The target was a type II toxin-antitoxin system RelE/ParE family toxin from a Planctomycetaceae bacterium.

Target sequence: MPKPIRLRPEAVAEATEARKWYEERSEAAAIGFLESLKDAFSQIEQRSGSHPVYDDPLRVVVLKKYPYIVLYRELADETEIVAIAHGRRKPGYWSDRLNQ

Starting nanobody, numbered sequentially along its chain: QVQLVESGGGLVQAGGSLRLSCAASGYTSSLQSMGWFRQAPGKEREGVAAMLLFLGIPLYADSVKGRFTISRDKGKNTVYLQMDSLKPEDTATYYCAAYTHIFSLGTADHWGQGTQVTVSS

Predicted complex (target, then binder):
């Protein structure tokens, strides 16, 4: 049975902020962003160990057509989405999230 | 502890529509998804639809795509399942489900008591 996938509160906020940004500019872009996220979560659920290591213990899925990455890690009983990061953000800004 | 209360089931002729609702109460702050499963007599319980609550992202089983729509009530922990173009094969007990993770059709953390949907030919 695949591990459940849970988003950290910070990742929820990041996804919500991104959705709002696209909604304010283009309804079609917002829909596409949400579909791209859905596809990324599905890929992680199906083959969580097959995606590239970004920075141990983090693995990455890059969104198609959107400048975001999904950073996640495997825990004992779940897969945790640590960040949904815009590619222009400072690498490593999520590091405190890994401590708990 | 989370309580799930379903309503809206009933008897309907094939081609008809029903709208199920499910209200969540209790410790709901940890919920990330809510959805619907169904179980017909002699069959395994199967996932029907689910929604990632904070983004409104839906997931549907192939058998119901285009006929069923999951939605949520903004500001409340209530989800709805609009069931259109109902078929006799949709006859089942429908269970509300809630998750502390994003949607999965195989596992939920909390279950409602179920509501019967019967579609006559």

Every structure described here, and every gain, loss or lack of change in binding, was computed rather than measured.

Carrying asparagine in place of Tyr99 and valine in place of His101, the nanobody was probably a weaker binder than the starting design, which remained the baseline. In CDR3, His101 had rested against the target's Pro4, Ile5 and Arg6, while Tyr99 had made no lasting contact. The mutant could not be placed reliably on the target. Losing the histidine's packing was the more obvious suspect, although the tyrosine may have supported the loop.

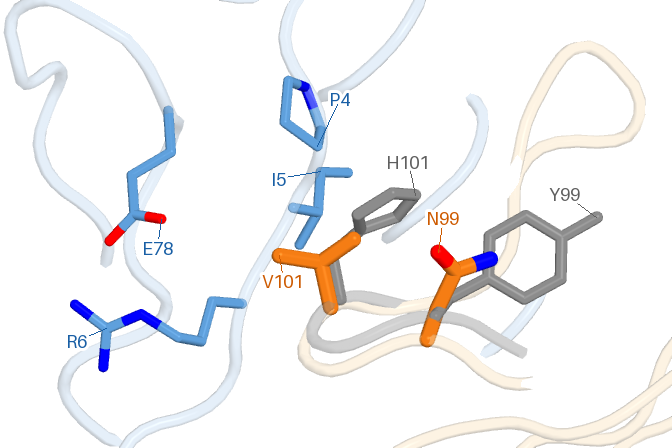
Valine in place of His101 and asparagine in place of Tyr99, with old side chains in gray, new ones in orange, and the target's Pro4, Ile5, Arg6 and Glu78 in blue. Throughout, dashed lines are the polar contacts of just the one model drawn; only those that persist from model to model count as bonds in the text.

The mutant with leucine in place of Thr100 was expected to bind on par with the baseline. Both side chains only grazed the target's Arg6, so the larger, greasier residue apparently found nothing to grip from this CDR3 position. Threonine stayed.

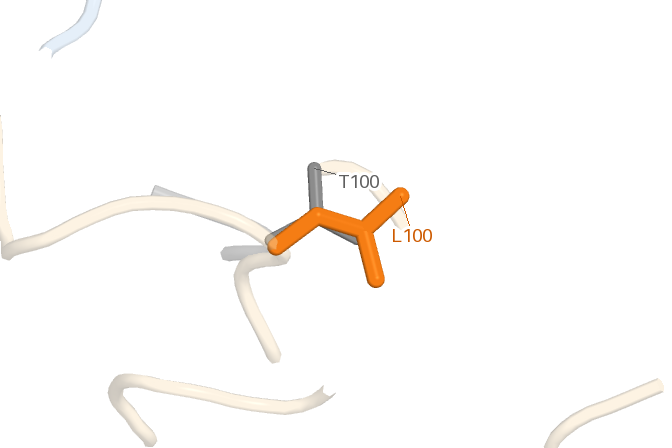
Leucine in place of Thr100, with no target residue near enough to be drawn.

Once methionine in place of Leu52 and glutamine in place of Pro58 were introduced, the nanobody became a tighter binder in the prediction. Leu52 in CDR2 had scarcely reached the target's Phe41, whereas the longer, flexible methionine settled against it. Gln58 preserved the backbone hydrogen bond to the target's Lys38, and the binder's Leu59 now leaned on that lysine too. Better hydrophobic packing was a plausible cause, but neither mutation was tried alone. Both entered the baseline.

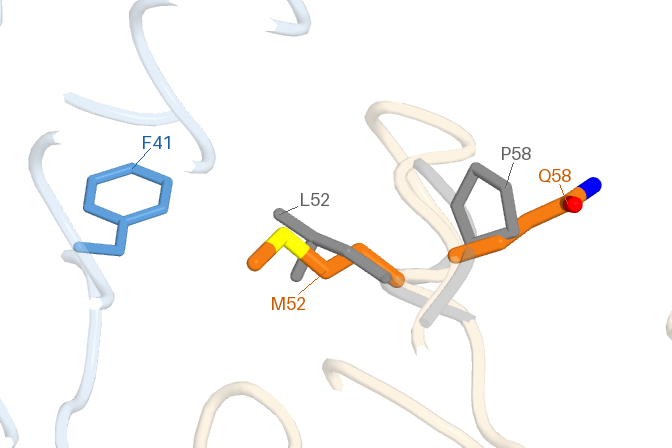
Methionine in place of Leu52 and glutamine in place of Pro58, shown with the target's Phe41.

Phenylalanine in place of Gln32, together with tryptophan in place of Leu59, likely made the nanobody a looser binder than the baseline. Gln32 in CDR1 had lain against the target's Arg6 and Leu7 and hydrogen-bonded to the Leu7 backbone. Phenylalanine touched the target's Leu7 and Val12 but had no polar group to supply that bond. Trp59 only brushed the target's Lys38, and the binder's His101 lost its contact with the target's Ile5 and a hydrogen bond to Glu78. Either mutation could have been responsible, and neither was kept.

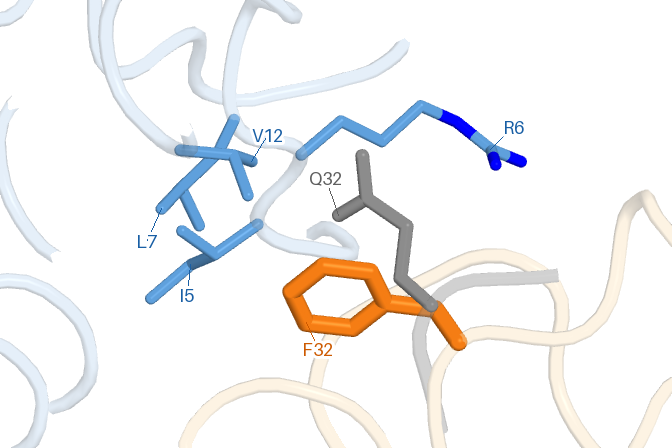
Phenylalanine in place of Gln32, with the target's Ile5, Arg6, Leu7 and Val12.

Given glycine in place of Leu55 and tyrosine in place of His101, the nanobody was now predicted to bind far less readily. Leu55 had covered Ala15 on a target helix, and His101 had engaged the target's Pro4, Ile5, Arg6 and Glu78. No dependable complex emerged. Removing a hydrophobic side chain from one loop while enlarging a ring in another may have disturbed both patches, and the baseline stood.

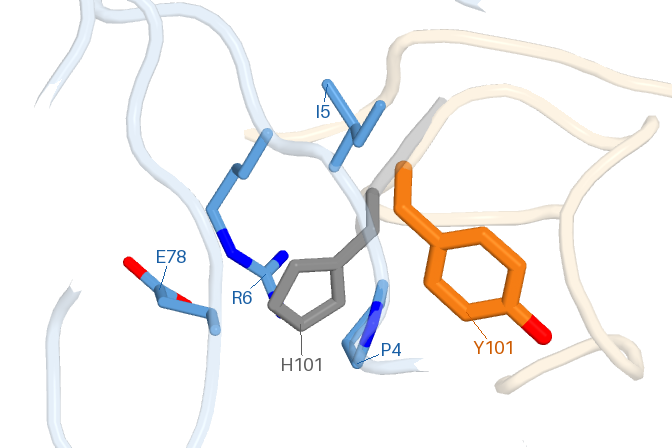
Tyrosine in place of His101, with the target's Pro4, Ile5, Arg6 and Glu78.

Carrying methionine in place of Ile102, the nanobody was probably a weaker binder than the baseline. Both residues formed a backbone-to-backbone hydrogen bond with the target's Ile5 and pressed against Ile5 and Phe41, so the contacts did not explain the decline. The stiffer, beta-branched isoleucine may have better suited pairing with a target strand, and it was retained.

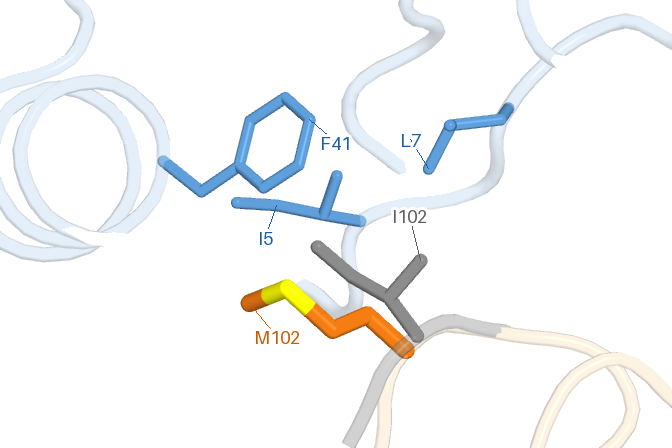
Methionine in place of Ile102, with the target's Ile5, Leu7 and Phe41.

The mutant with arginine in place of Ile57 and alanine in place of His101 was expected to bind much more weakly than the baseline. Ile57 in CDR2 had sat against Leu34 and Lys38 on a target helix, where a positive charge would plausibly be unwelcome. Alanine, meanwhile, removed the ring that had spanned the target's Pro4 to Arg6. With no trustworthy model of the complex, these remained inferences. Both mutations were dropped.

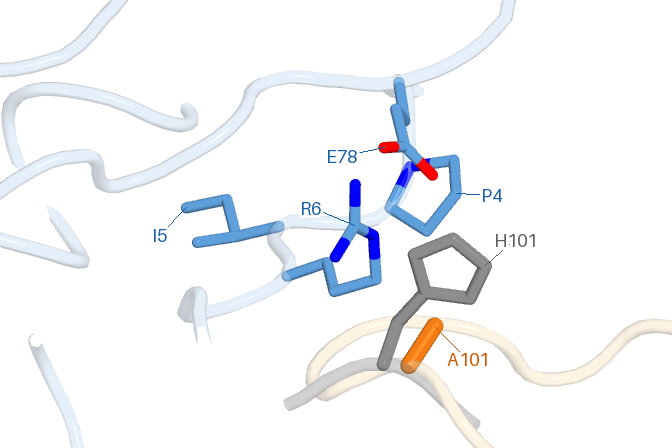
Alanine in place of His101, with the target's Pro4, Ile5, Arg6 and Glu78.

Once phenylalanine in place of Gln32 and tryptophan in place of Ile102 were introduced, modelled binding became far weaker. The original residues had each hydrogen-bonded to the backbone of one target strand, at Leu7 and Ile5 respectively, and the mutant found no convincing position on the target. Two bulky aromatics may have been too much for that short stretch. The baseline was unchanged.

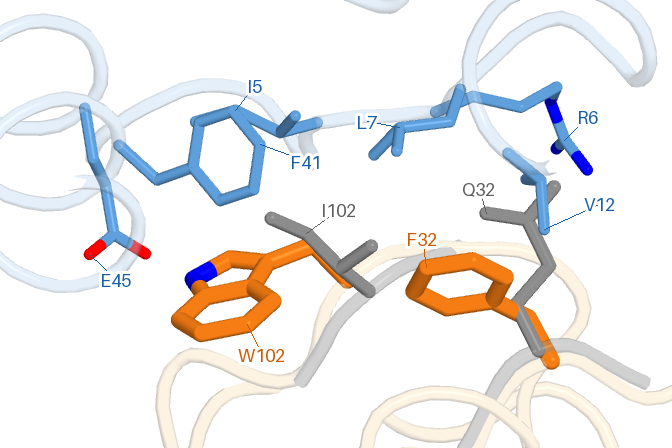
Tryptophan in place of Ile102 and phenylalanine in place of Gln32, with target residues including Ile5, Leu7, Val12 and Phe41.

Lysine in place of Ile102, with glycine in place of Ser104, likely made the nanobody a much looser binder. Lys102 lay against the target's Pro4, giving up the Ile5 backbone bond and the packing with Ile5 and Phe41. Position 104 skimmed the target's Glu45 before and after. The whole binder shifted: its Leu55 and Ile57 picked up the target's Thr16 and Leu37, but its Gln32 and Gln58 lost their hydrogen bonds and Met52 left the target's Phe41. A charge probably could not be accommodated on that hydrophobic patch, and the mutant was set aside.

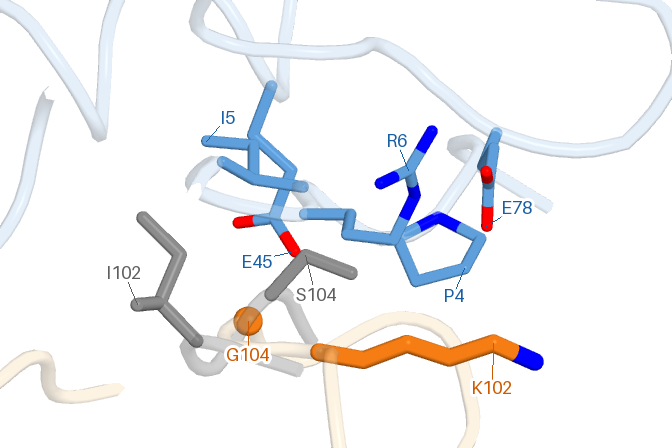
Lysine in place of Ile102 and glycine in place of Ser104, with the old binder laid onto the new pose beside the target's Pro4, Ile5, Arg6, Glu45 and Glu78.

Given glycine in place of Leu59, the nanobody was now predicted to bind far more readily. Leucine had leaned on the target's Lys38, which glycine hardly reached, and the binder's His101 lost its contacts with the target's Ile5 and Glu78. These losses did not account for the gain. Glycine may have relieved crowding or let the end of CDR2 adopt a more comfortable backbone shape. This mutant became the baseline.

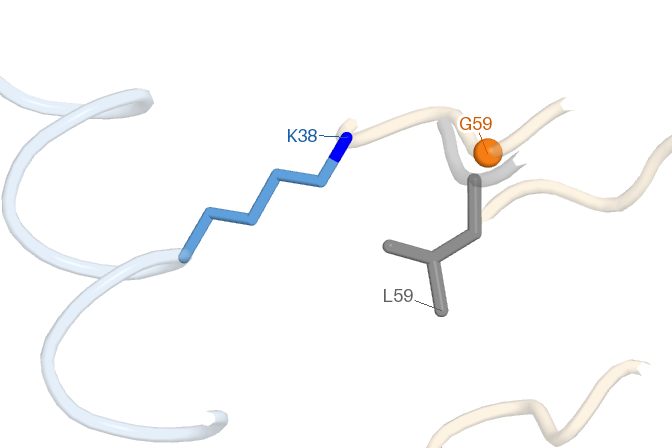
Glycine in place of Leu59, with the target's Lys38.

Carrying serine in place of both Leu55 and Ile57, the nanobody was probably a far weaker binder than the baseline. Between them, these CDR2 residues had covered Ala15, Leu34 and Lys38 on the target's helices. The mutant gave no reliable bound structure, consistent with small polar side chains being poor partners for a largely nonpolar surface. It was not carried forward.

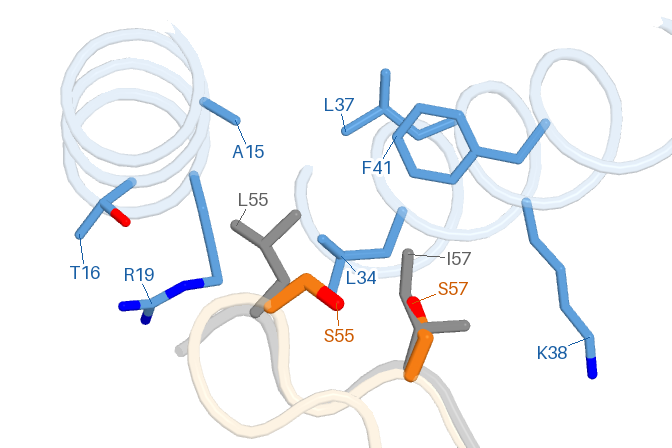
Serine in place of Leu55 and Ile57, with the mutant laid onto the earlier design's pose near target residues including Ala15, Leu34, Leu37 and Lys38.

The mutant with valine in place of Thr100 and leucine in place of Ile102 was expected to bind more weakly than the baseline. Position 100 still only grazed the target's Arg6. Leu102 kept the backbone bond and the packing with the target's Ile5 and Phe41, but missed Leu7, which isoleucine reached in this baseline. The binder's Leu55 gained the target's Thr16, and His101 recovered the target's Ile5 and Glu78, without offsetting the decline. As with methionine, side-chain shape at 102 seemed the likelier issue. Neither mutation stayed.

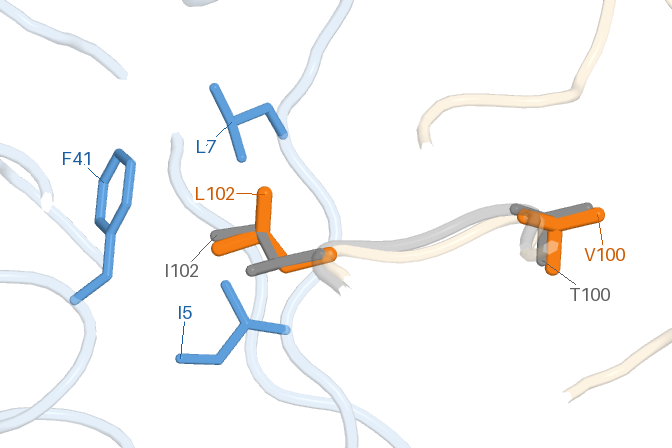
Leucine in place of Ile102 and valine in place of Thr100, with the target's Ile5, Leu7 and Phe41.

Once isoleucine in place of Leu55 and leucine in place of Gly106 were introduced, computed binding became tighter. On the target, Ile55 kept Ala15, exchanged Leu34 for Val12, and used its own backbone to hydrogen-bond to Arg19. Leu106 in CDR3 met the target's Met1, where glycine had held no steady contact, and the binder's Ile57 extended to the target's Leu37. Both mutations made new hydrophobic contacts, so the credit could not be assigned to either. They joined the baseline together.

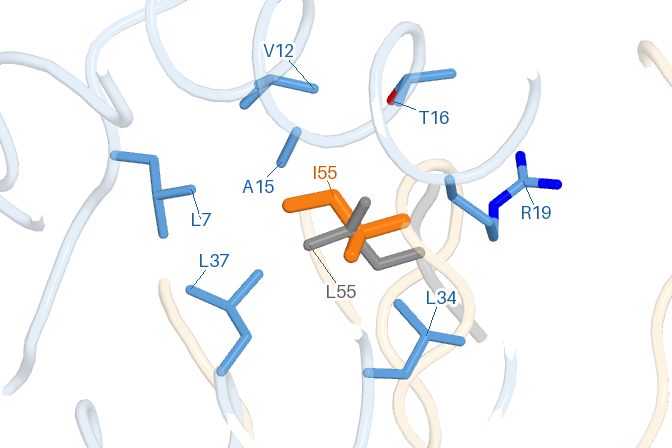
Isoleucine in place of Leu55, with target residues including Val12, Ala15, Arg19, Leu34 and Leu37.

Arginine in place of Gly56, with tryptophan in place of His101, likely made the nanobody a far looser binder. Gly56 had been just within reach of the target's Leu34, and His101 had rested on the target's Pro4 and Arg6. The new complex could not be modelled with confidence. Arginine may have strained the CDR2 turn, and the result also matched the earlier losses whenever His101 was replaced. The baseline held.

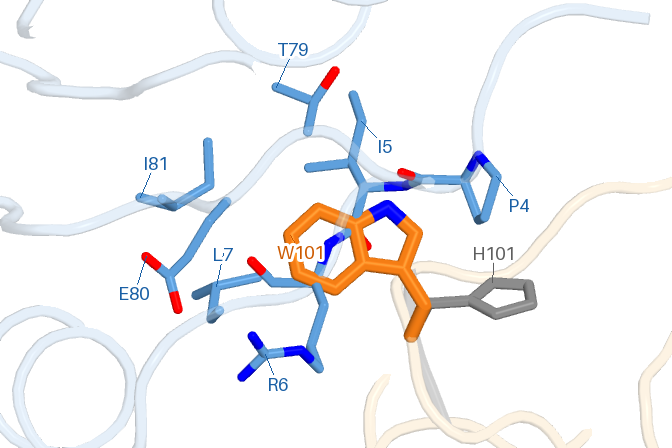
Tryptophan in place of His101, with the mutant laid onto the earlier design's pose near target residues including Pro4, Ile5, Arg6 and Glu80.

Given glycine in place of Gln32, the nanobody was now predicted to bind much less readily. The hydrogen bond to the target's Leu7 backbone and the packing against that residue both vanished, leaving position 32 without a stable contact. As a lone mutation, this was the clearest evidence for the value of the glutamine, which was kept.

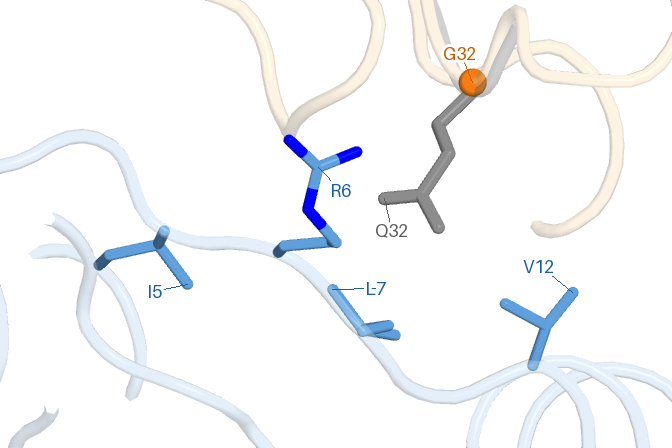
Glycine in place of Gln32, with the target's Ile5, Arg6, Leu7 and Val12.

Carrying phenylalanine in place of Gln32 and tryptophan in place of Thr100, the nanobody was probably a much weaker binder than the baseline. Phenylalanine again met the target's Leu7 and Val12 without the hydrogen bond, and even tryptophan at 100 merely brushed the target's Arg6. The binder's Met52 lost the target's Leu7, while its Phe54 lost the target's Val12 and Arg19, suggesting that the ring at 32 had nudged CDR2 aside. The mutant was discarded.

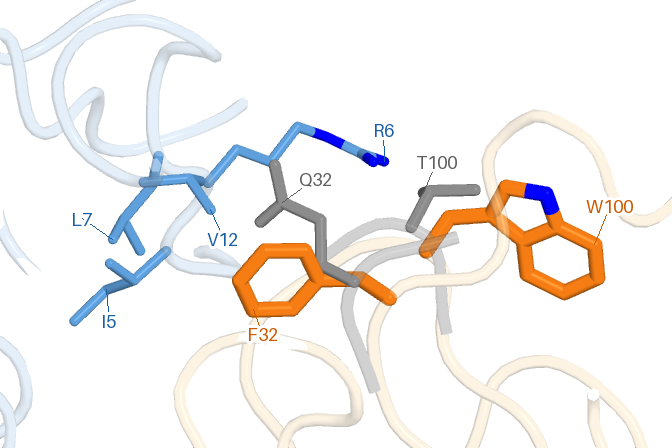
Phenylalanine in place of Gln32 and tryptophan in place of Thr100, with the target's Ile5, Arg6, Leu7 and Val12.

The mutant with leucine in place of Phe54 and asparagine in place of Thr107 was expected to bind about as well as the baseline. Leu54 reproduced both the packing against the target's Val12 and the backbone hydrogen bond to Arg19, so an aromatic ring appeared unnecessary. Asn107 gave up only a glancing contact with the target's Met1. The baseline was left as it was.

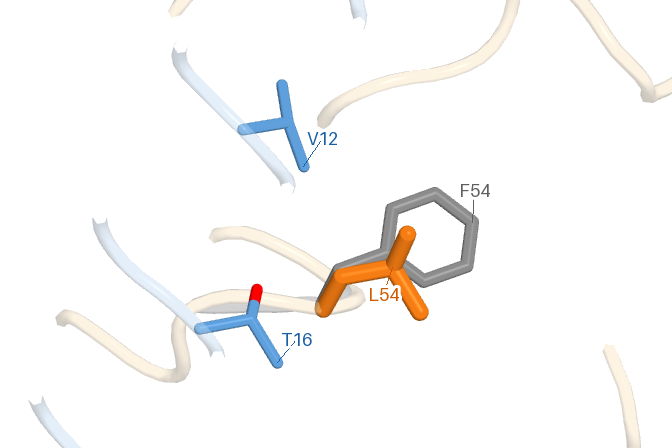
Leucine in place of Phe54, with the target's Val12 and Thr16.

Once arginine in place of Gly59 and tryptophan in place of Ile102 were introduced, predicted binding became far weaker. Arg59 formed a hydrogen bond with the target's Ser42 and a salt bridge with Glu45. Trp102 kept the backbone bond and touched the target's Ile5, Lys38 and Phe41, but lost Leu7, and the binder's Met52 came away from the target's Phe41. Crowding of that hydrophobic cluster, loss of the glycine, or both may have outweighed the new polar contacts. Neither mutation was adopted.

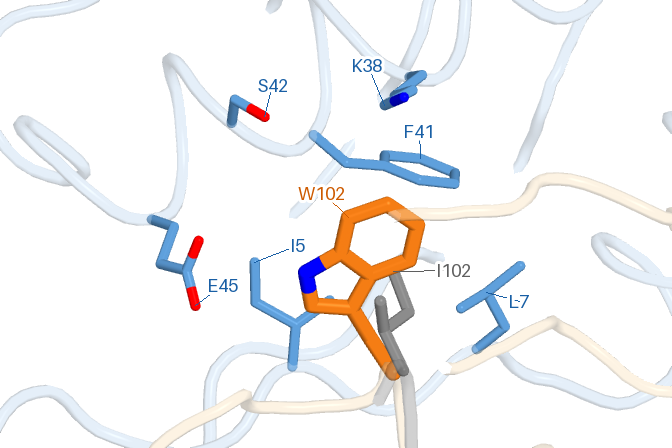
Tryptophan in place of Ile102, with the target's Ile5, Leu7, Lys38, Phe41, Ser42 and Glu45.

The best design overall carried methionine in place of Leu52, isoleucine in place of Leu55, glutamine in place of Pro58, glycine in place of Leu59 and leucine in place of Gly106. It was predicted to bind far better than the starting nanobody, and its interface was modelled with confidence.

Final sequence: QVQLVESGGGLVQAGGSLRLSCAASGYTSSLQSMGWFRQAPGKEREGVAAMMLFIGIQGYADSVKGRFTISRDKGKNTVYLQMDSLKPEDTATYYCAAYTHIFSLLTADHWGQGTQVTVSS

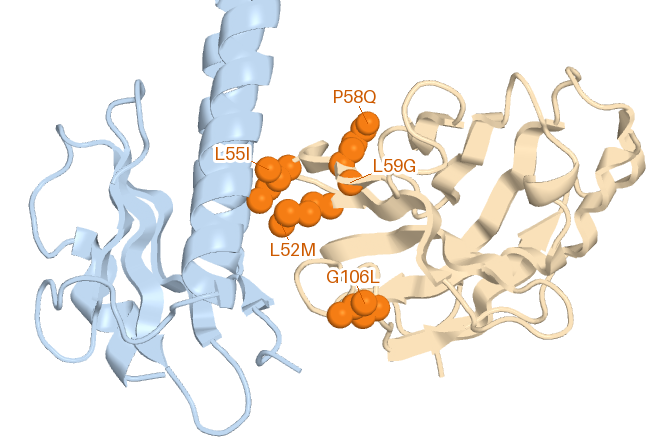
The whole final complex, with the target in pale blue, the binder in pale orange and the side chains that differ from the start as orange spheres.

The predictions favored a binder that held the target's Ile5 to Leu7 strand through three residues. Gln32 supplied a side-chain hydrogen bond to the strand's backbone. Ile102 paired with that backbone and fitted against the target's Ile5, Leu7 and Phe41, and mutants with methionine, leucine, lysine or tryptophan there all fared worse. His101 covered the target's Pro4 and Arg6, and every mutant lacking it declined, although each carried a second mutation.

Against the target's helices, the predictions favored hydrophobic side chains in CDR2: Met52 beside the target's Phe41, phenylalanine or leucine at 54, and isoleucines at 55 and 57, backed by main-chain hydrogen bonds to the target's Arg19 and Lys38. Glycine at binder position 59 gave the only gain traced to one mutation, and a large one. Met52 with Gln58, and Ile55 with Leu106, were shown to help only as pairs, while position 100 offered little. The changes to avoid, judged mostly from double mutants, were aromatic bulk at 32 or 102, charge at 57 or 102, glycine at 32, and tiny or polar residues at 55 and 57. Extra contacts, even a salt bridge, did not improve predicted binding when the packing around the target's Leu7 and Phe41 was disturbed.